Researcher: The target is TsaE, a bacterial protein involved in making the tRNA modification threonylcarbamoyladenosine.

Its sequence: MIIKGENEMINLAYRSGVQLAKSIEQNIVIYLSGDLGSGKTTFTKGLIRGLGFEGLVTSPTFSIVETIETELFLIFHIDLYRLERAQEVIELELHEEPNYKKPSIIIIEWPEKGHHLILPPDIKISFENTKIKDERQIELKDDTNKLGNTFNIG

The starting 85-residue minibinder: MEYEKEAIEAQRNFYRKLNKRRLKKYKNELGPETVEEMFEMIERIMESFKDLEELKKFNNEVLELFDKNPKLALEFVKEYEKKLQ

In silico complex, binder last:
């Protein structure tokens, strides 16, 4: 799928978040993979807005995990870019699903840094730059039956 | 007026784990008594916040200072706790 410009990326992510909010009552793990500047954080901003949050969203580079609460969800925005050792996944308990009253939406940027220890994904989203400025190629893989056929990019 | 408490408790729990790991790394440099005292000061400060943004702001500063110099992080935490009195 080809996305042209930041506004189109945010709008796609927003629609995806609204769709999830209508259909999901359980924990969901979303991997965001791609190089620096590929649109992962831009997508995350749109997604979190669609889930019902109106505030500022930035990547948690220093804190690794930032939590956000909406009416329906507890959101964990995780950025593993700074992860130094795989054992930190276990020390920070990122290998286990959270157990809170609200269903958790766990969004992981740079999931490859967690190796085999990080929570497995329900959804994988890959972001690649094209040769055209501000154009991105996005691929989505649903590795679980949690969403049925209701979650679509596009 | 009732905001959900789960996010601030979840964030506080995560900061506790992250701070414990960082302080353990500097035990030889700061000394085990200083590390323990610093951990307890940070815990008391974090428990005082009712606002998620204030909690994040405090901990982001502590984490940044650890990356520069753990003595700067210690000084910041000491001064912050004095302000809470």
């Amino acid at each position: 799928m080809i996305i042209k410009g930041e506004n189109e990326m945010i709008n796609l992510a927003y629609r995806s978040g609204v769709q999830l909010a209508k259909s999901i009552e359980q924990n969901i793990v979303i991997y965001l993979s791609g190089d620096l500047g590929s649109g992962k954080t831009t997508f995350t901003k749109g997604l979190i807005r669609g889930l019902g949050f109106e505030g500022l969203v930035t990547s948690p580079t220093f804190s690794i995990v930032e939590t956000i609460e909406t009416e329906l969800f507890l959101i964990f925005h995780i950025d593993l870019y700074r992860l130094e050792r795989a054992q930190e996944v276990i020390e920070l308990e990122l290998h286990e699903e959270p157990n809170y009253k609200k269903p958790s939406i766990i969004i992981i940027e740079w999931p490859e840094k967690g190796h085999h220890l990080i929570l497995p994904p329900d959804i994988k989203i890959s972001f690649e730059n094209t040769k055209i400025k501000d154009e991105r190629q996005i691929e989505l893989k649903d590795d679980t039956n949690k969403l049925g056929n209701t979650f679509n990019i596009g | 007026m009732e905001y959900e408490k789960e996010a601030i408790e979840a964030q506080r729990n995560f900061y506790r784990k992250l701070n414990k790991r960082r302080l353990k790394k500097y035990k030889n440099e700061l000394g085990p008594e200083t590390v323990e005292e610093m951990f307890e000061m940070i815990e008391r400060i974090m428990e005082s916040f009712k606002d998620l943004e204030e909690l994040k702001k405090f901990n982001n500063e502590v984490l940044e200072l650890f990356d520069k110099n753990p003595k700067l992080a210690l000084e910041f935490v000491k001064e912050y706790e004095k302000k809470l009195q």

Where does it sit?

Modeller: Its first and third helices lie against the target's Val65 to Glu69 strand, nearby loops and an acidic helix. The structures and binding effects are computed, not measured, and may be mistaken. Each design is compared with the template, the best so far.

Researcher: Is the binder likely to gain or lose affinity with glutamate 4 to alanine, phenylalanine 14 to aspartate and arginine 22 to glutamate?

Modeller: Likely neither; predicted affinity holds. In helix 1, Asp14 keeps the target's Val65 but loses Ile64 and Leu92, and Glu22 gives up a faint contact with Phe62. Ala4, in the opening loop, gains a backbone hydrogen bond to Glu69, which may compensate. The template stays.

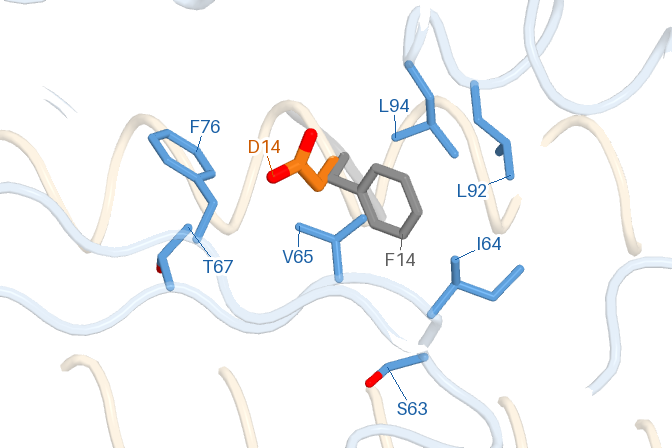
Phenylalanine 14 to aspartate near the target's Ile64, Val65 and Leu92, with the old side chain gray, the new orange and target residues blue. Only one of the repeated predictions is pictured each time, with dashes for its possible hydrogen bonds; some don't hold up in repeat predictions, and the text doesn't count them.

Researcher: Do glutamate 4 to arginine, phenylalanine 14 to leucine and lysine 56 to arginine make a stronger or weaker binder?

Modeller: A weaker one, as modelled, with no reliable placement on the target. Lys56, in helix 3, forms a salt bridge with the target's Glu66 and a hydrogen bond to the Thr67 backbone. Arginine keeps the charge but changes the geometry, though any of the three substitutions could be responsible.

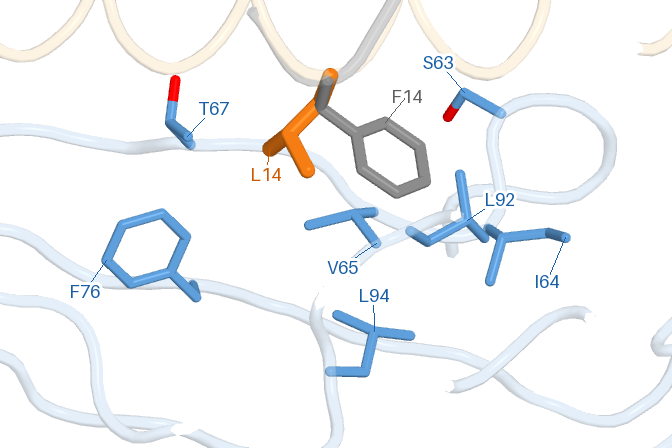
Phenylalanine 14 to leucine, with the target's Ile64, Val65 and Leu92.

Researcher: Would glutamine 11 to threonine strengthen the grip?

Modeller: No, predicted binding stays roughly level. Gln11, in helix 1, hydrogen-bonds to the backbone of the target's Val65 and Thr67, while the shorter threonine only grazes Thr67. New contacts elsewhere, including binder Tyr3 with target Thr70, may offset that.

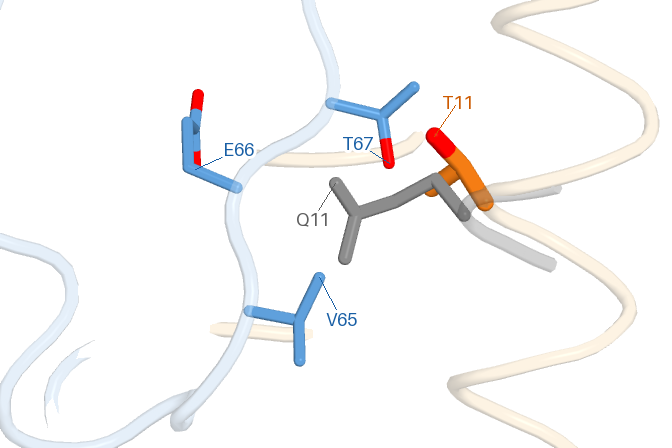
Glutamine 11 to threonine beside the target's Val65, Glu66 and Thr67.

Researcher: How does leucine 63 to phenylalanine affect binding?

Modeller: Negligibly, most likely. From helix 3, the ring keeps leucine's contact with the target's Ser63 and adds Phe62, without predicted benefit. Leucine stays.

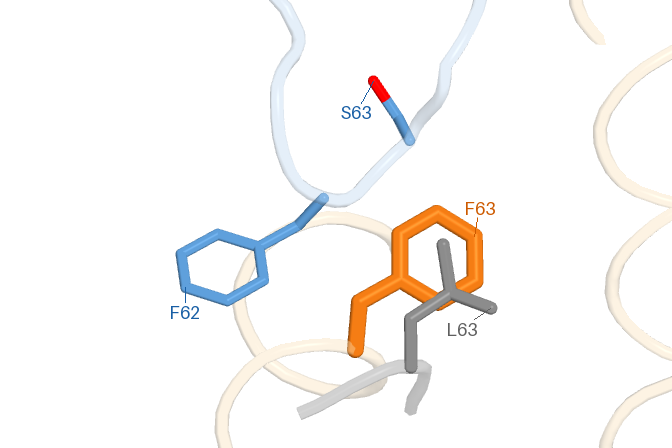
Leucine 63 to phenylalanine beside the target's Phe62 and Ser63.

Researcher: Which binds more tightly, the template or the aspartate 67 to glutamate design?

Modeller: The glutamate design is predicted to, and becomes the template. The contacts don't explain why: Asp67, in helix 3, pairs with the target's Arg82, whereas Glu67 has no consistent partner here. Glutamate generally suits helices better, which might help.

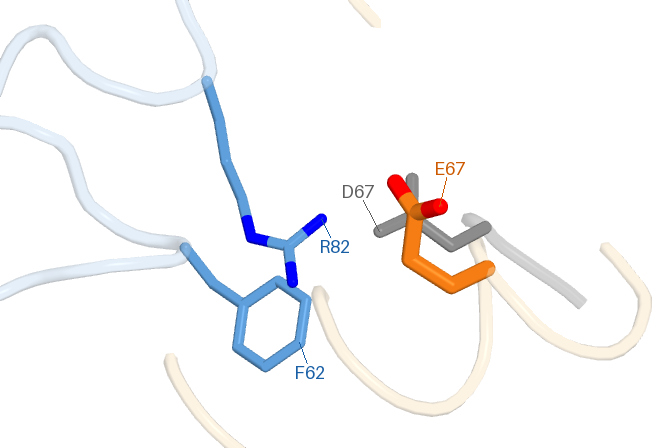
Aspartate 67 to glutamate, with the target's Phe62 and Arg82.

Researcher: If I order alanine 7 to valine, should I expect better or worse binding?

Modeller: Much worse; predicted binding drops and the placement becomes uncertain. Ala7 sits where helix 1 meets the target's strand, making backbone hydrogen bonds with Thr67 and Glu69. A branched side chain probably crowds that close approach.

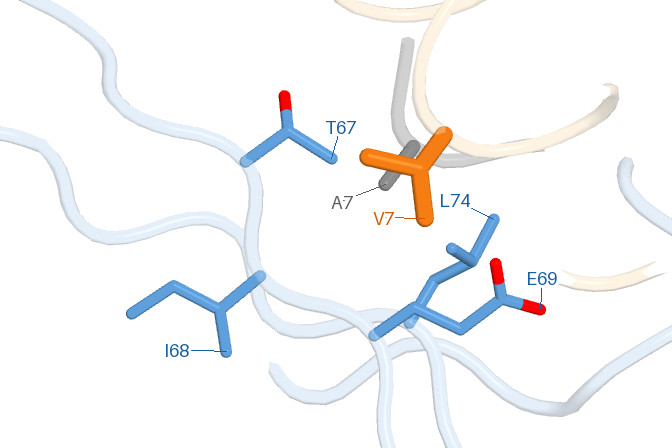
Alanine 7 to valine, with the target's Thr67, Ile68, Glu69 and Leu74.

Researcher: Would phenylalanine 14 to leucine with asparagine 60 to valine gain or lose affinity?

Modeller: It is expected to lose a great deal, and has no dependable docked position. Phe14 rests on the target's Ile64, Val65 and Leu92, while Asn60, in helix 3, skims Ser63 and Glu66. Both designs with Leu14 fare poorly, but neither isolates it, and the Asp14 design holds without the ring.

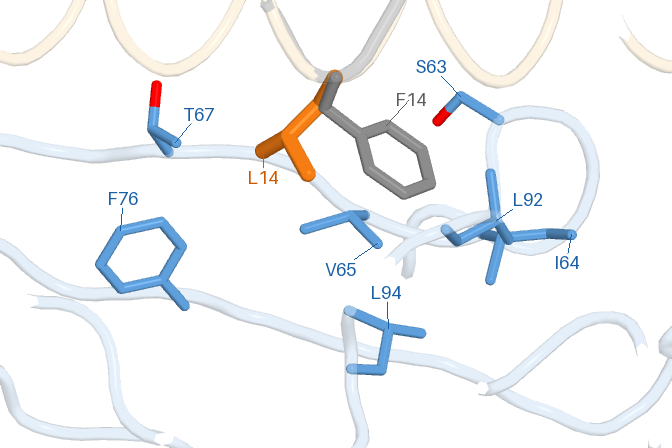
Phenylalanine 14 to leucine, with target residues including Ser63, Val65 and Phe76.

Researcher: Does leucine 52 to methionine give a stronger or weaker binder?

Modeller: Neither; it is predicted to bind equivalently. Either side chain in helix 3 only brushes the target's Thr67, so little seems to depend on the choice. The template stays.

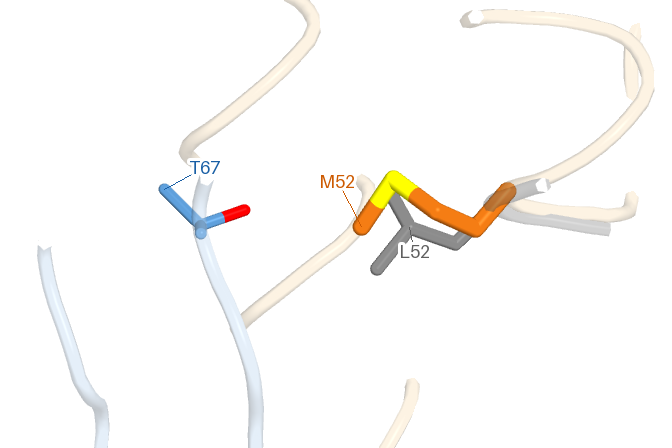
Leucine 52 to methionine near the target's Thr67.

Researcher: Would lysine 17 to glutamate tighten the grip?

Modeller: No, the predicted grip weakens sharply, leaving no trustworthy complex. Lys17, in helix 1, lies against the target's Leu92 and forms a salt bridge with Glu93. Reversing its charge probably turns attraction into repulsion.

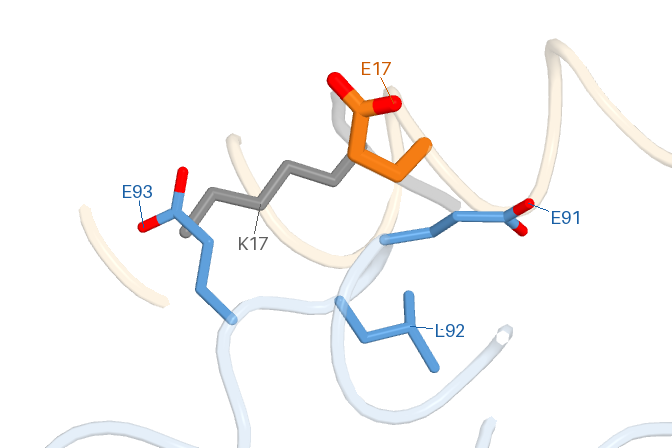
Lysine 17 to glutamate, with the target's Glu91, Leu92 and Glu93.

Researcher: What is the impact of glutamine 11 to valine?

Modeller: Strongly negative, most likely, with no clear binding position. Valine's side chain cannot make glutamine's hydrogen bonds to the target's strand. Similarly shaped threonine is tolerated on the earlier template, so polarity may matter more than length.

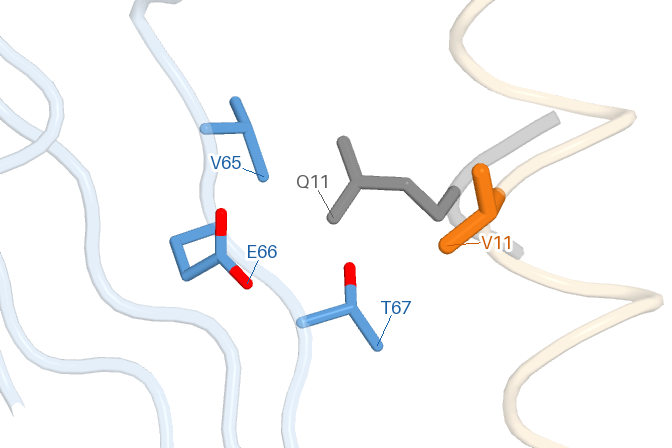
Glutamine 11 to valine, with the target's Val65, Glu66 and Thr67.

Researcher: Which binds more tightly, the template or a design with glutamate 4 to serine, alanine 10 to isoleucine and glutamate 64 to lysine?

Modeller: The new design, by prediction, and it becomes the template. Where Glu4 grazes the target's Glu69, Ser4 hydrogen-bonds to it and to Tyr100. Ile10, in helix 1, offers more hydrophobic surface to the same Phe76 and Tyr100 that alanine touches. Lys64, in helix 3, reaches Phe62, where this template's glutamate has no lasting contact. Shedding negative charge plausibly suits an acidic site, but the credit can't be divided.

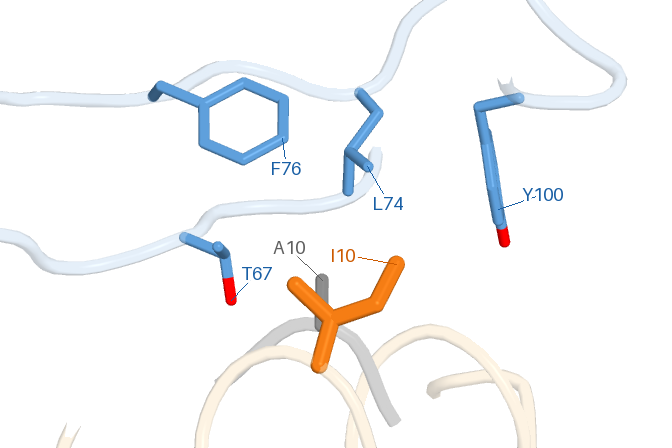
Alanine 10 to isoleucine, with the target's Thr67, Leu74, Phe76 and Tyr100.

Researcher: Is arginine 21 to tyrosine worth ordering?

Modeller: Predicted binding is far worse, and the docking is unreliable. Arg21, in helix 1, forms salt bridges with the target's Glu88 and Glu91, despite Arg85 nearby. Neutral tyrosine cannot replace that pairing, which probably explains the drop.

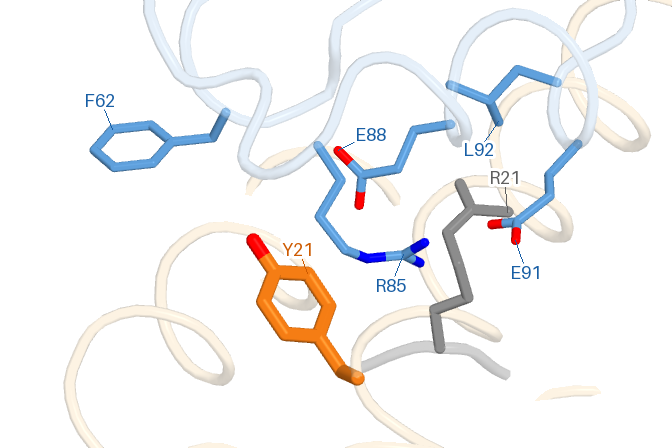
Arginine 21 to tyrosine, laid onto the earlier design's pose near the target's Arg85, Glu88 and Glu91.

Researcher: Is tyrosine 3 to alanine likely to gain or lose affinity?

Modeller: Likely to gain, so it becomes the template. In the opening loop, Tyr3 rests against the target's Ile68 and Glu69, while alanine just skims Glu69. Farther along, binder Arg22 gains a salt bridge with target Glu88. Removing the ring may let the binder settle differently.

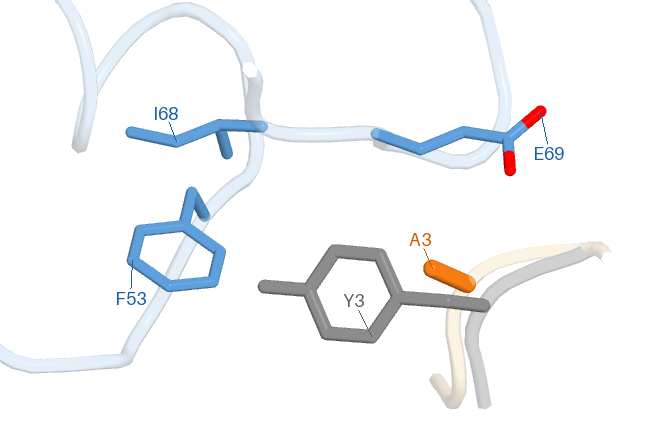
Tyrosine 3 to alanine, with the target's Phe53, Ile68 and Glu69.

Researcher: Do methionine 1 to phenylalanine and tyrosine 15 to asparagine make a stronger or weaker binder?

Modeller: A stronger one, as computed, and both carry forward. Phe1 covers the target's Glu69, Thr70 and Glu71, as methionine does. In helix 1, Asn15 loses tyrosine's hydrogen bond to Glu66, but binder Leu18, Arg22 and Glu53 newly touch target Ile64, Glu84 and Phe53, respectively. The gain may come from that broader fit.

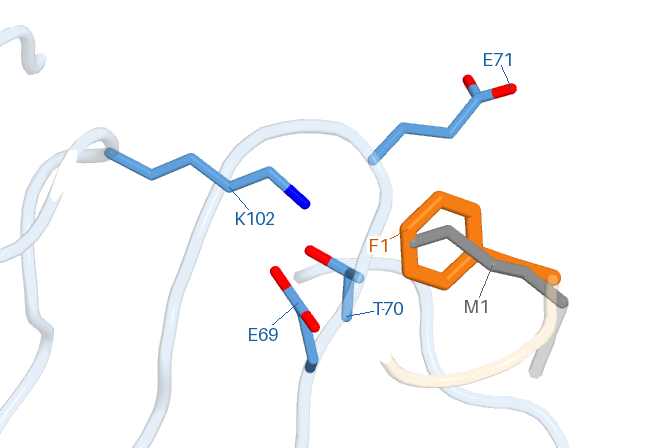
Methionine 1 to phenylalanine beside the target's Glu69, Thr70 and Glu71.

Researcher: Would glutamate 67 to arginine strengthen the grip?

Modeller: No, predicted binding hardly moves. In this template, Glu67 touches the target's Phe62 and does pair with Arg82. Arginine keeps only Phe62, while binder Arg22 gains a hydrogen bond to the Arg82 backbone, perhaps compensating. Glutamate stays.

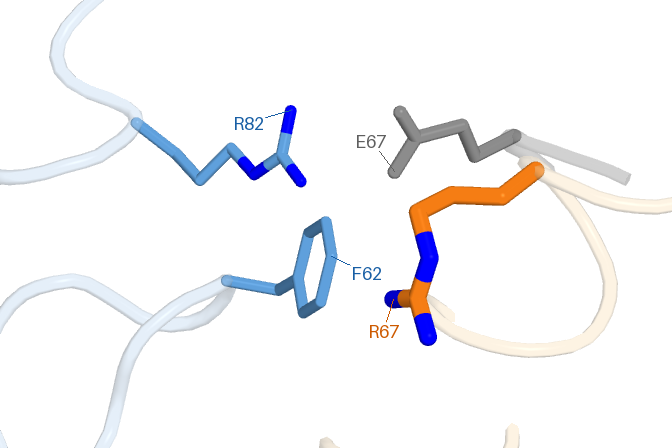
Glutamate 67 to arginine, with the target's Phe62 and Arg82.

Researcher: What is the impact of phenylalanine 1 to methionine?

Modeller: Negligible, most likely, so phenylalanine stays. Methionine keeps the target's Glu71 but loses Glu69 and Thr70. Since this reversal costs little, Asn15 is the likelier source of the pair's earlier gain.

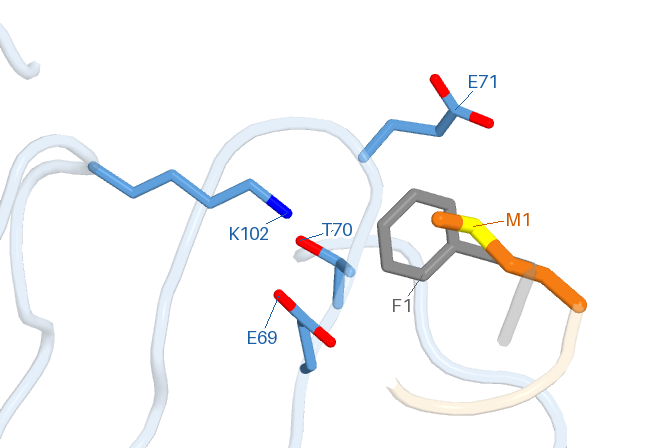
Phenylalanine 1 to methionine, with the target's Glu69, Thr70 and Glu71.

Researcher: Which design is best overall?

Modeller: The one carrying Phe1, Ala3, Ser4, Ile10, Asn15, Lys64 and Glu67. It is predicted to bind far better than the start, with a confidently modelled interface.

Its sequence: FEASKEAIEIQRNFNRKLNKRRLKKYKNELGPETVEEMFEMIERIMESFKDLEELKKFNNEVLKLFEKNPKLALEFVKEYEKKLQ

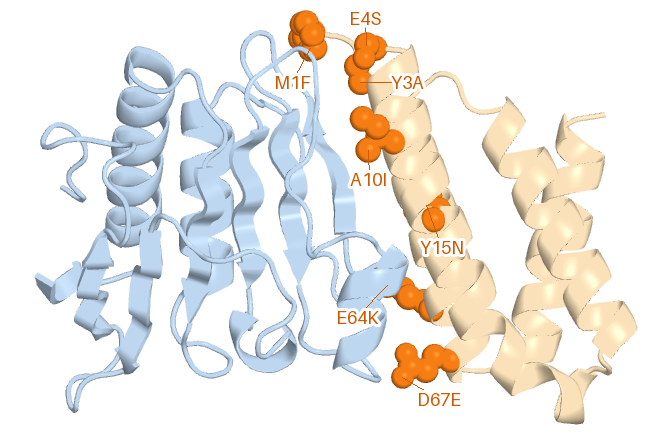
The final complex, with the target pale blue, the binder pale orange and side chains that differ from the start as orange spheres.

Researcher: What does this target want from a binder?

Modeller: The predictions favor an interface carried by helix 1, with tiny Ala7 and a polar residue at position 11 against the target's strand. Positive Lys17 and Arg21 meet the target's Glu93, Glu88 and Glu91. The best design also sets hydrophobic Ile10 and Phe14 against the target's Phe76 and hydrogen-bonds Ser4 to Glu69, though none is tested alone.

Smaller residues seem preferred at binder positions 3 and 15, and glutamate over aspartate at 67, while positions 1, 52 and 63 tolerate the hydrophobic swaps tried. The predictions argue against valine at 7 or 11, against removing the positive charge at 17 or 21 and, less certainly, against leucine at 14.